User: How does a binder grip a surface that mixes greasy side chains with histidines, charges and exposed backbone, where any polar group it buries needs a partner to replace water? My target is a bacterial type II restriction endonuclease, and my binder is a nanobody.

Target sequence: FGTQAKTEGKKKPDFLFPGSEEYHAMDESGNFIFQTEKLTMLGSKTTCKDRWRQVLNEADRIPHKHLFTLQEGISDTQIQEMSDENLTLVVPKESVKTFGTFGKTHVLTLENFIKYIKSQQVS

Starting nanobody: EVQLVESGGGLVQPGRSLTLSCAASGSISEFDSWGWYRQAPGKQRELVAAINFDEESEADSVKGRFTISRDNAKNSIYLQMNSLRPEDTALYYCARVSLIKGAREYWGQGTQVTVSS

The predicted pose of the binder on its target:
């Protein structure tokens, strides 16, 4: 951080879509000029354990959080806790089979996440 | 606003089949997850079958007897229930889960399935 956005933001997500410039874009009055509903964030953690809650503090403009993880077999109870906090796990497609039935409905594959991001891009 | 309406429930004998339908009104997204849930008296609500984009799954308790499907042209999902057993008796709900924006669950009112001789 070296600006207002750095000092107000406790943590940055690993990825912002379409990008950091759109996330921070403001007019002269300090109003955001890029539509918040067109912003998406993705954090990443190799393993989640208790650290997934850290992602909830990233990208304050974006209420629906996404976290990419390689961790397999995350319990339905933990995925329920994440969902209750407005966080969706993003996982490799091959990992989906390791989750319980609730997890299978409440995780997003990385492939589908990328497909969504591409669908949101406008020339 | 999305509204979900289930239909197709009823009283059936063990061993018979039923098809449940869930019609969605309003705009739906291909990136949302859909599921059938059930709740029997005195039990917790459980997920029975789900479809996430192109991937279908079912709970172990229904072991290949139930199949979820989607018809995008009709904005509908279905639950084909074969070889019904008395323990399948429950109120069945259709649900939609947003995975992209607005972490929001939409629920139908439920349709009763009763399996009894």
């Amino acid at each position: 951080f070296g600006t207002q956005a750095k000092t107000e933001g406790k943590k940055k997500p690993d990825f912002l879509f379409p990008g950091s410039e759109e996330y921070h874009a403001m007019d002269e009055s300090g109003n955001f000029i890029f539509q918040t509903e067109k912003l998406t964030m993705l954090g990443s953690k190799t393993t989640c354990k208790d650290r997934w809650r850290q992602v909830l503090n990233e990208a304050d403009r974006i209420p629906h959080k996404h976290l990419f993880t390689l961790q397999e077999g995350i319990s339905d109870t933990q995925i329920q806790e994440m969902s209750d906090e407005n966080l969706t796990l993003v996982v490799p497609k091959e990992s989906v089979k390791t989750f319980g039935t609730f997890g299978k409905t409440h995780v997003l594959t990385l492939e589908n996440f990328i497909k969504y991001i591409k669908s949101q891009q406008v020339s | 606003e999305v509204q979900l309406v289930e239909s197709g429930g009823g009283l059936v004998q063990p061993g018979r089949s039923l098809t449940l339908s869930c019609a969605a009104s309003g705009s739906i997204s291909e990136f949302d997850s859909w599921g059938w849930y059930r709740q029997a008296p005195g039990k917790q609500r459980e997920l029975v079958a789900a479809i996430n984009f192109d991937e279908e799954s079912e709970a172990d308790s229904v072991k290949g007897r139930f199949t979820i499907s989607r018809d995008n042209a009709k904005n509908s999902i279905y639950l084909q229930m074969n070889s019904l057993r008395p323990e399948d008796t429950a109120l069945y709900y259709c649900a939609r889960v947003s995975l992209i924006k607005g972490a929001r669950e939409y629920w139908g009112q439920g349709t009763q399935v009763t399996v009894s001789s």

Expert: It has to match shape and hydrogen bonding together. All structures and effects on binding here are computed estimates, untested by experiment. Numbering runs sequentially along each chain, not by an antibody scheme, and mutations are always in the binder.

User: Gly102 in CDR3 hydrogen-bonds through its backbone to target His64. Characterise the effect of Gly102→Asn.

Expert: Favourable: predicted binding improves, making this the best design so far. The His64 bond persists and binder Ala103 now rests against target Ser83, while binder Ala50 and Asn52 lose contacts with target Thr105 and Val107, respectively. The new side chain gains no partner, so replacing flexible glycine may help by steadying the loop.

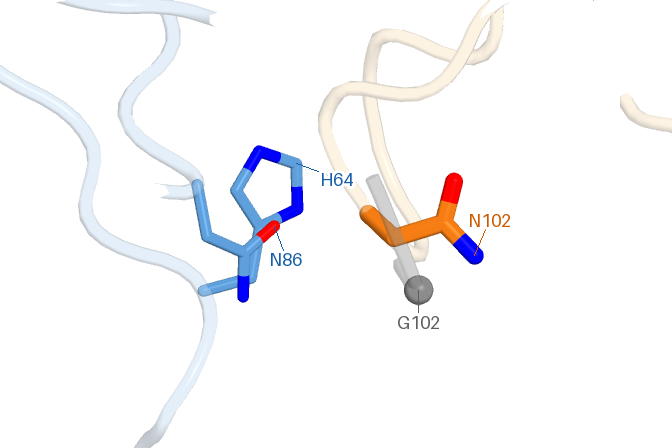
Gly102→Asn near target His64 and Asn86, with the old side chain gray, the new one orange and target residues blue. Throughout, dashed lines are the polar contacts of just the one model drawn; the text follows the consensus of the predictions, so the two can differ.

User: Phe53 in CDR2 lies against target Asn112, and Asn102 holds that backbone bond. Should Phe53→Met with Asn102→Arg go into affinity maturation?

Expert: No; the pair is predicted to undermine binding. Both positions keep their contacts, but binder Ala103 leaves target Ser83. That loss may matter, though neither mutation can be singled out.

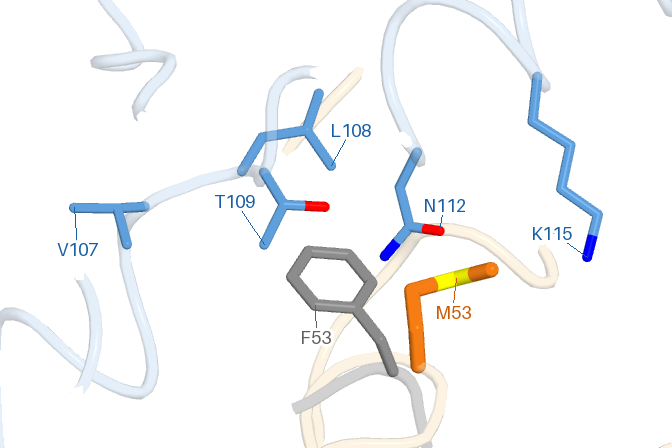
Phe53→Met near target Thr109, Asn112 and Lys115.

User: Lys101 in CDR3 only grazes target His64. How would you describe the impact of Lys101→Tyr?

Expert: Strongly negative, by prediction, so lysine stays. Tyrosine also just brushes His64, and binder Asn52 regains its bond to the backbone of target Val107. These contacts don't explain the drop.

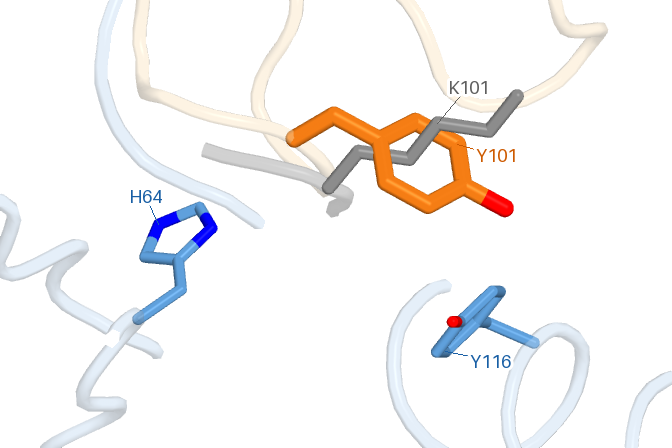
Lys101→Tyr near target His64 and Tyr116.

User: Phe31 in CDR1 nestles against target Asn112, Lys115 and Tyr116, while binder Asn102 bonds to target His64. Is Phe31→Leu with Asn102→Tyr harmful or helpful?

Expert: Very harmful, the prediction says. This mutant cannot be placed reliably on the target, so there are no new contacts to interpret.

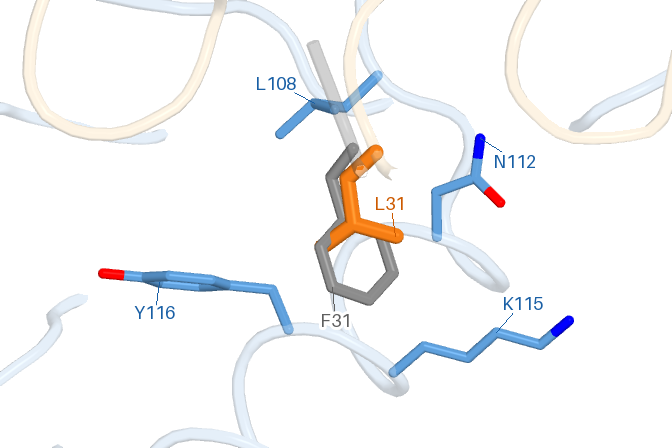
Phe31→Leu with target Asn112, Lys115 and Tyr116.

User: Ala103 in CDR3 touches target Ser83 and Asn86, with a backbone bond to the latter. Is Ala103→Ser bad news?

Expert: No, it's neutral news for predicted binding, and it isn't adopted here. Serine adds hydrogen bonds to target His64, Thr88 and Ser83, and binder Asn52 bonds to target Val107. The new bonds may only repay the cost of shedding water.

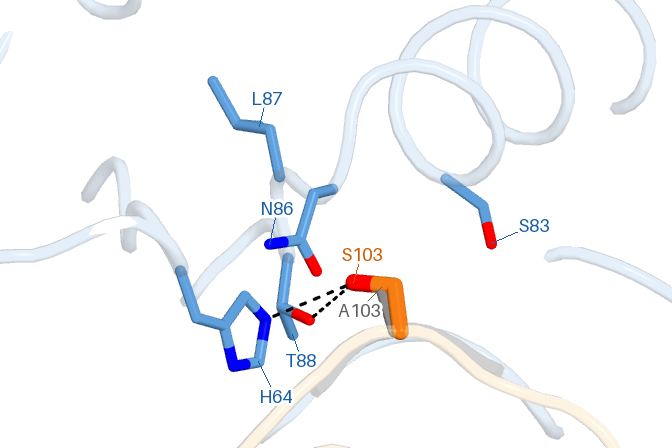
Ala103→Ser among target His64, Ser83, Asn86 and Thr88.

User: Back to Phe31, against target Asn112, Lys115 and Tyr116. Which way does affinity move with Phe31→Leu alone?

Expert: Sharply downward, as modelled. Leucine keeps only Tyr116, and gains elsewhere with target Val107 and His64 don't compensate. The broad, flat ring probably covers this helical patch in a way that a smaller, branched side chain cannot.

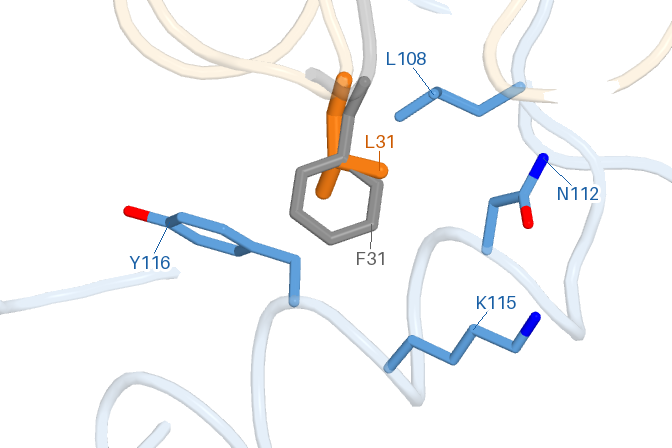
Phe31→Leu beside target Leu108, Asn112, Lys115 and Tyr116.

User: Phe53 touches target Asn112, and Val97 in CDR3 touches target His106. Characterise Phe53→Val with Val97→Thr.

Expert: Favourable: computed binding improves, and this becomes the best design so far. Val53 hardly reaches Asn112, Thr97 stays against His106, and the nanobody shifts. Binder Ser33 now touches and hydrogen-bonds to target His106, binder Glu105 loses its bond there, and framework Leu47 reaches target Phe102. The reseating may explain the gain, which belongs to the pair.

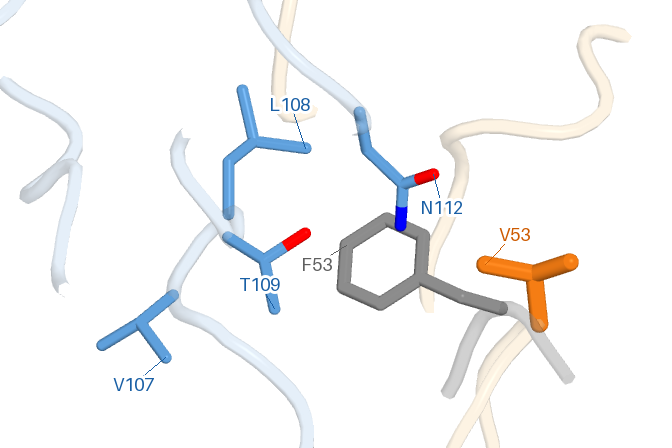
Phe53→Val near target Val107, Thr109 and Asn112.

User: Ser57 in CDR2 touches and hydrogen-bonds to target Thr101. Should Ser57→Ala be taken forward?

Expert: Optional; predicted binding seems unaffected, so serine stays. Alanine keeps the packing without the bond, while binder Asp54 gains a bond to target Thr109. The hydroxyl appears dispensable.

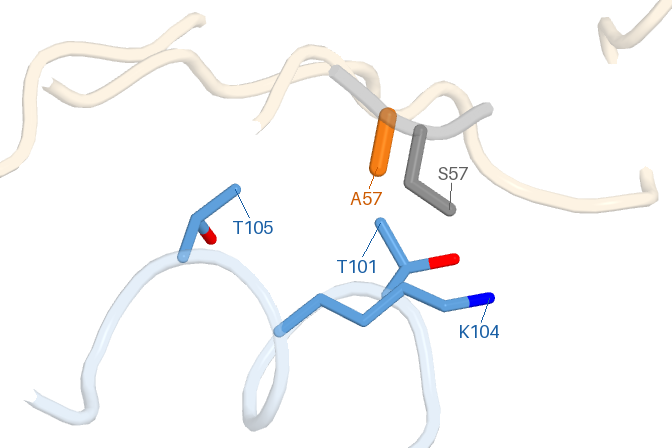
Ser57→Ala near target Thr101, Lys104 and Thr105.

User: Ala50 in CDR2 sits against target Thr105. What is the impact of Ala50→Ser?

Expert: Negative, according to the prediction. Serine scarcely meets Thr105, binder Ser33 loses target His106, and binder Phe31 loses target Asn112, despite new contacts from binder Asn52 and Val53. A hydroxyl may sit poorly where a plain methyl group fitted.

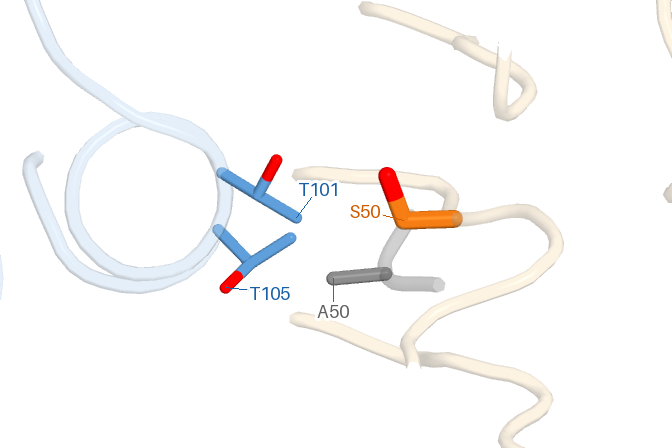
Ala50→Ser beside target Thr101 and Thr105.

User: Ser98 in CDR3 makes only glancing contact with target His64. Is Ser98→Thr harmful or helpful?

Expert: Neither; it is predicted to be roughly neutral and isn't kept. The contact remains marginal, so the extra methyl group probably finds nothing to grip.

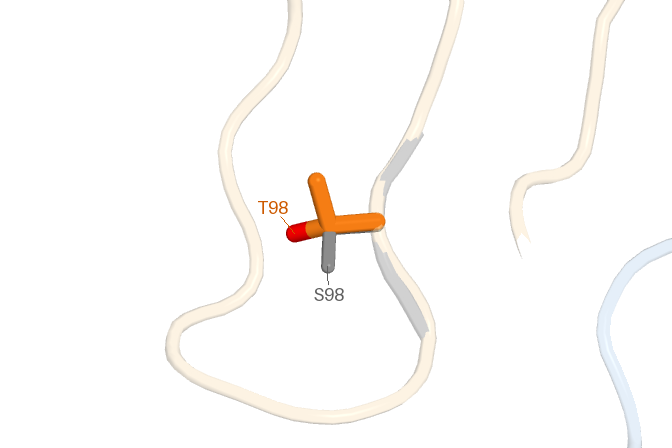
Ser98→Thr, with no target residue close enough to be drawn.

User: Ile100 in CDR3 leans on target Tyr116 and bonds through its backbone to target His64. Is Ile100→Ser bad news?

Expert: No, expected binding is about the same, and isoleucine stays. Serine still touches Tyr116 and its backbone bond moves there, while binder Lys101 loses a bond to target Glu37. A large hydrophobic side chain seems unnecessary here.

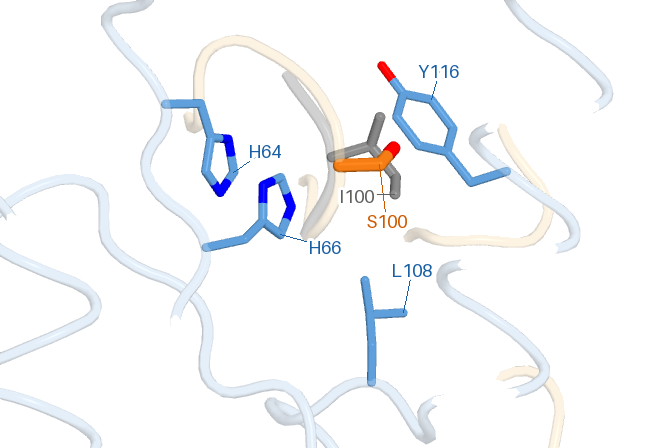
Ile100→Ser near target His64, His66 and Tyr116.

User: Phe31 now contacts target Leu108, Asn112, Lys115 and Tyr116. Asn52 in CDR2 touches target Thr105 and bonds to its backbone. Where does affinity go with Phe31→His plus Asn52→Asp?

Expert: Steeply downward, by prediction. His31 keeps only Lys115 and Tyr116, and Asp52 leaves Thr105. Binder Ser33 and Leu47 lose target His106 and Phe102, while binder Asp54 pairs with target Lys115 but nears the like charge of target Glu111. Both the smaller, more polar ring and the added charge could contribute.

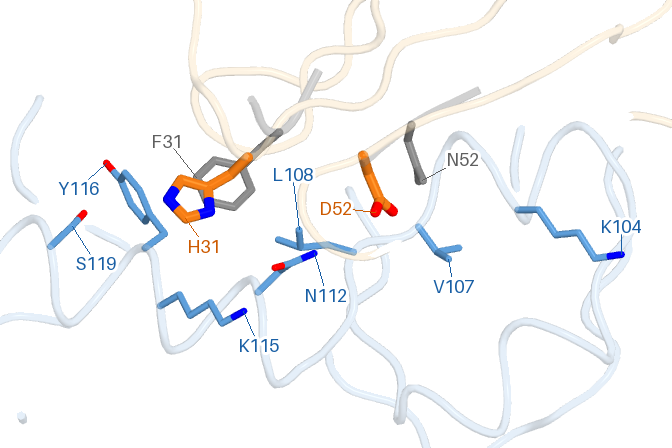
Phe31→His and Asn52→Asp with target Lys104, Leu108, Asn112, Lys115 and Tyr116.

User: Ala50 touches target Thr105, and Asp54 in CDR2 hydrogen-bonds to target Asn112. Characterise Ala50→His with Asp54→Leu.

Expert: Very unfavourable: modelled binding suffers badly. His50 still meets Thr105, and Leu54 trades the bond for contact with target Thr109. Despite gains elsewhere, binder Ser33 and Leu47 again lose target His106 and Phe102. Crowding at position 50 or the missing bond could be responsible.

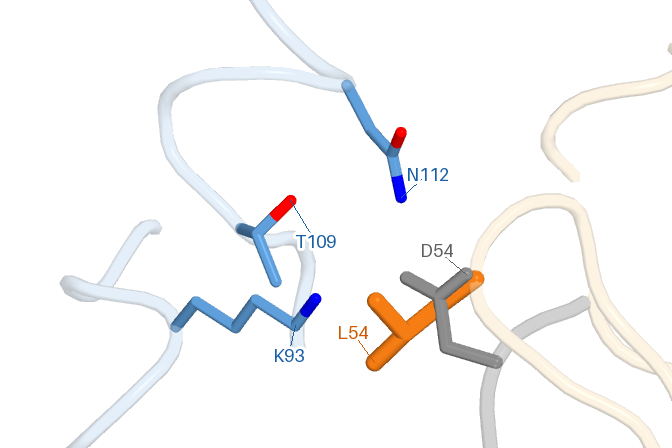
Asp54→Leu near target Lys93, Thr109 and Asn112.

User: Asn52 bonds to the backbone of target Thr105, and the backbone of binder Asn102 to target His64. Should Asn52→Phe with Asn102→Arg go forward?

Expert: No; they are predicted to undermine binding severely. Phe52 lies against target Leu108 and Asn112 instead, while Arg102 keeps its bond. Binder Glu105 replaces Ser33 at target His106, and binder Leu47 loses target Phe102. A ring unable to donate asparagine's hydrogen bond is a plausible cause, but arginine may share the blame.

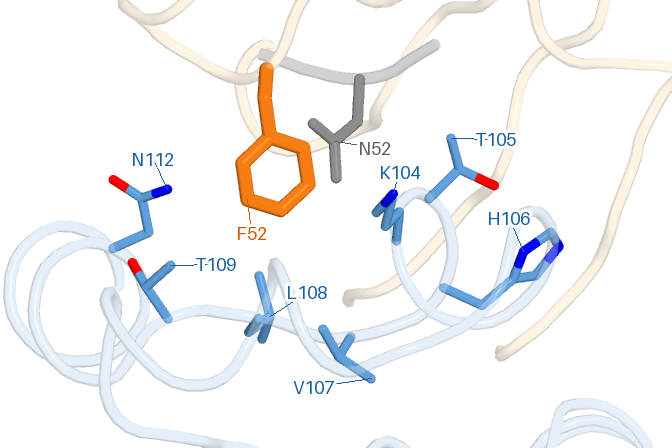
Asn52→Phe near target Thr105, Leu108 and Asn112.

User: Ser33 in CDR1 bonds to target Thr105 and His106. Binder Ile100 contacts target His64 and Tyr116, and binder Ala103 contacts target Asn86. How would you describe Ser33→Ala, Ile100→Thr and Ala103→Ser together?

Expert: Positive for predicted binding; this mutant becomes the best design so far. Ala33 gives up its bonds but still touches His106, Thr100 keeps Tyr116, and Ser103 adds side-chain bonds to His64 and Asn86. Binder Leu99 gains a backbone bond to target His64 as positions 100 and 102 lose theirs. CDR3 may be better seated, but no single mutation earns the credit, and Ala103→Ser alone is neutral in an earlier design.

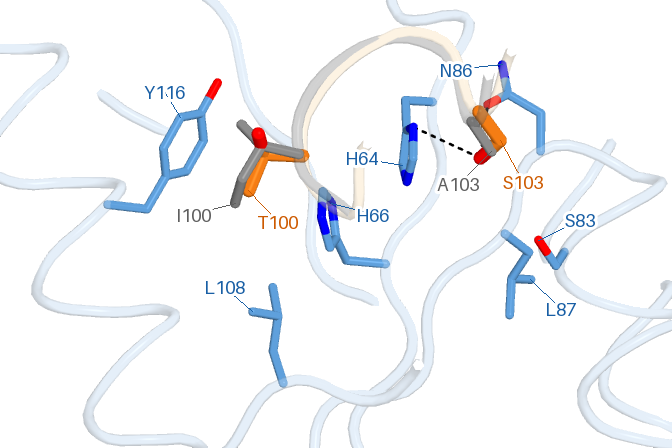
Ala103→Ser and Ile100→Thr with target His64, Asn86 and Tyr116.

User: Ile28 in CDR1 has no lasting target contact, and binder Ser57 bonds to target Thr101. Binder Lys101 now bonds to target Glu37, His64, Tyr116 and Gln120. Are Ile28→Thr, Ser57→Ala and Lys101→Tyr harmful or helpful?

Expert: Neither; the prediction is roughly neutral, and none is kept. Thr28 stays unengaged, Ala57 touches Thr101, and Tyr101 rests on target Glu37 and Pro63. Binder Thr97 and Thr100 gain contacts with target His106 and His64. These additions may offset the lost bonds.

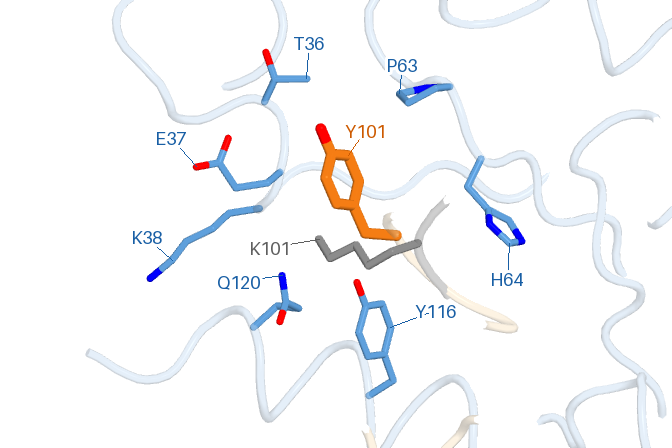
Lys101→Tyr near target Glu37, Pro63, His64 and Gln120.

User: With Lys101 bonded to those same partners, which way does affinity move with Lys101→Tyr alone?

Expert: Nowhere much; computed affinity stays put, and lysine remains. Tyrosine trades the bonds for packing against target Glu37, and binder Thr97 touches target His106. The same mutation is strongly disfavoured in the earlier design, so its effect appears to depend on the surrounding sequence and pose.

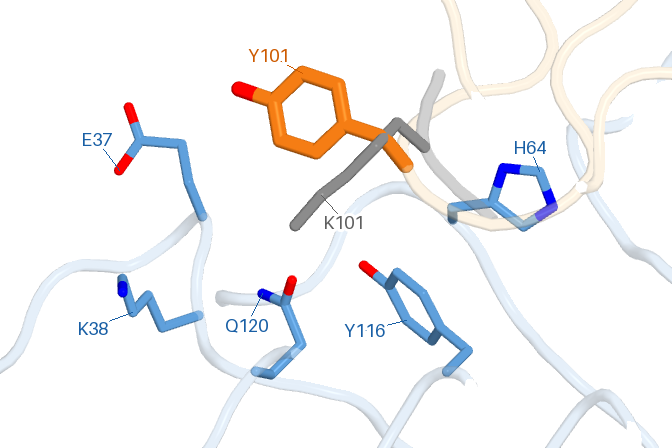
Lys101→Tyr beside target Glu37, His64, Tyr116 and Gln120.

User: Ala50 and Asn52 both contact target Thr105, and binder Ser103 bonds to target His64 and Asn86. Characterise Ala50→Val, Asn52→Asp and Ser103→Arg together.

Expert: Unfavourable: predicted binding suffers. Val50 touches target Thr101 and Thr105, Asp52 loses the bond to Thr105, and Arg103 finds no stable partner. Binder Glu55 and Ser57 also let go of target Lys104 and Thr101. Lost hydrogen bonds probably outweigh the added packing, though the mutations can't be separated.

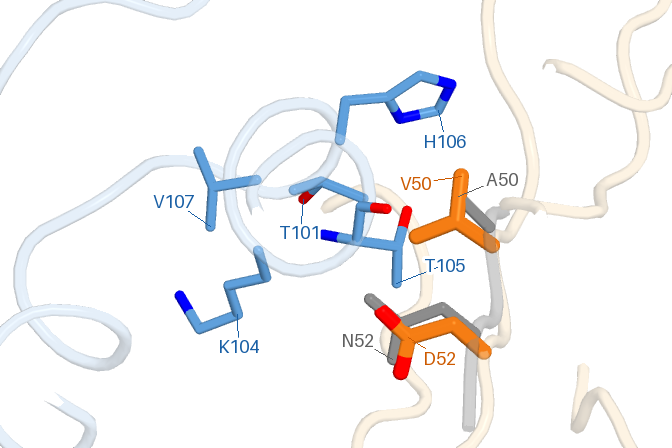
Asn52→Asp and Ala50→Val near target Thr101, Lys104 and Thr105.

User: Which design is best overall?

Expert: The one carrying Ser33→Ala, Phe53→Val, Val97→Thr, Ile100→Thr, Gly102→Asn and Ala103→Ser. It is predicted to bind far better than the start, with a confidently modelled interface.

Final sequence: EVQLVESGGGLVQPGRSLTLSCAASGSISEFDAWGWYRQAPGKQRELVAAINVDEESEADSVKGRFTISRDNAKNSIYLQMNSLRPEDTALYYCARTSLTKNSREYWGQGTQVTVSS

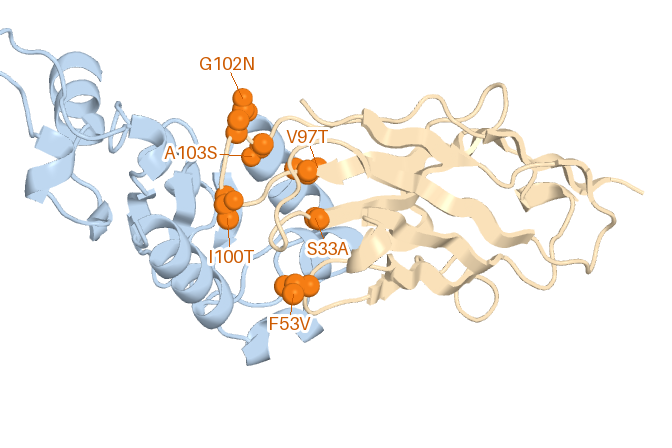
The final complex, with the target pale blue, the binder pale orange and side chains that differ from the start as orange spheres.

User: What does this target want from a binder?

Expert: The predictions favour phenylalanine at binder position 31, spread across target Leu108, Asn112, Lys115 and Tyr116. Against target Thr105 they favour a small, nonpolar Ala50 and a neutral hydrogen-bond donor, Asn52, although position 52 is only ever changed alongside others. Nearby, binder Ala33 covers target His106, and binder Leu47 covers target Thr101 and Phe102.

In CDR3, Leu99 is never varied but looks central: its backbone bonds to target His64, His66 and Thr88, and its side chain meets target Thr88, His106 and Leu108. A small, polar Ser103 suits target His64 and Asn86. Asparagine is preferred to glycine at binder position 102, and Val53 with Thr97 is favoured as a pair. Binder positions 57, 98 and 100 tolerate the small residues tried, while tolerance at 101 depends on context.

The clearest things to avoid are leucine at 31 and serine at 50. Combined mutants also cast doubt on histidine at 31, bulk at 50, aspartate or phenylalanine at 52, leucine at 54, and large side chains at 102 or 103.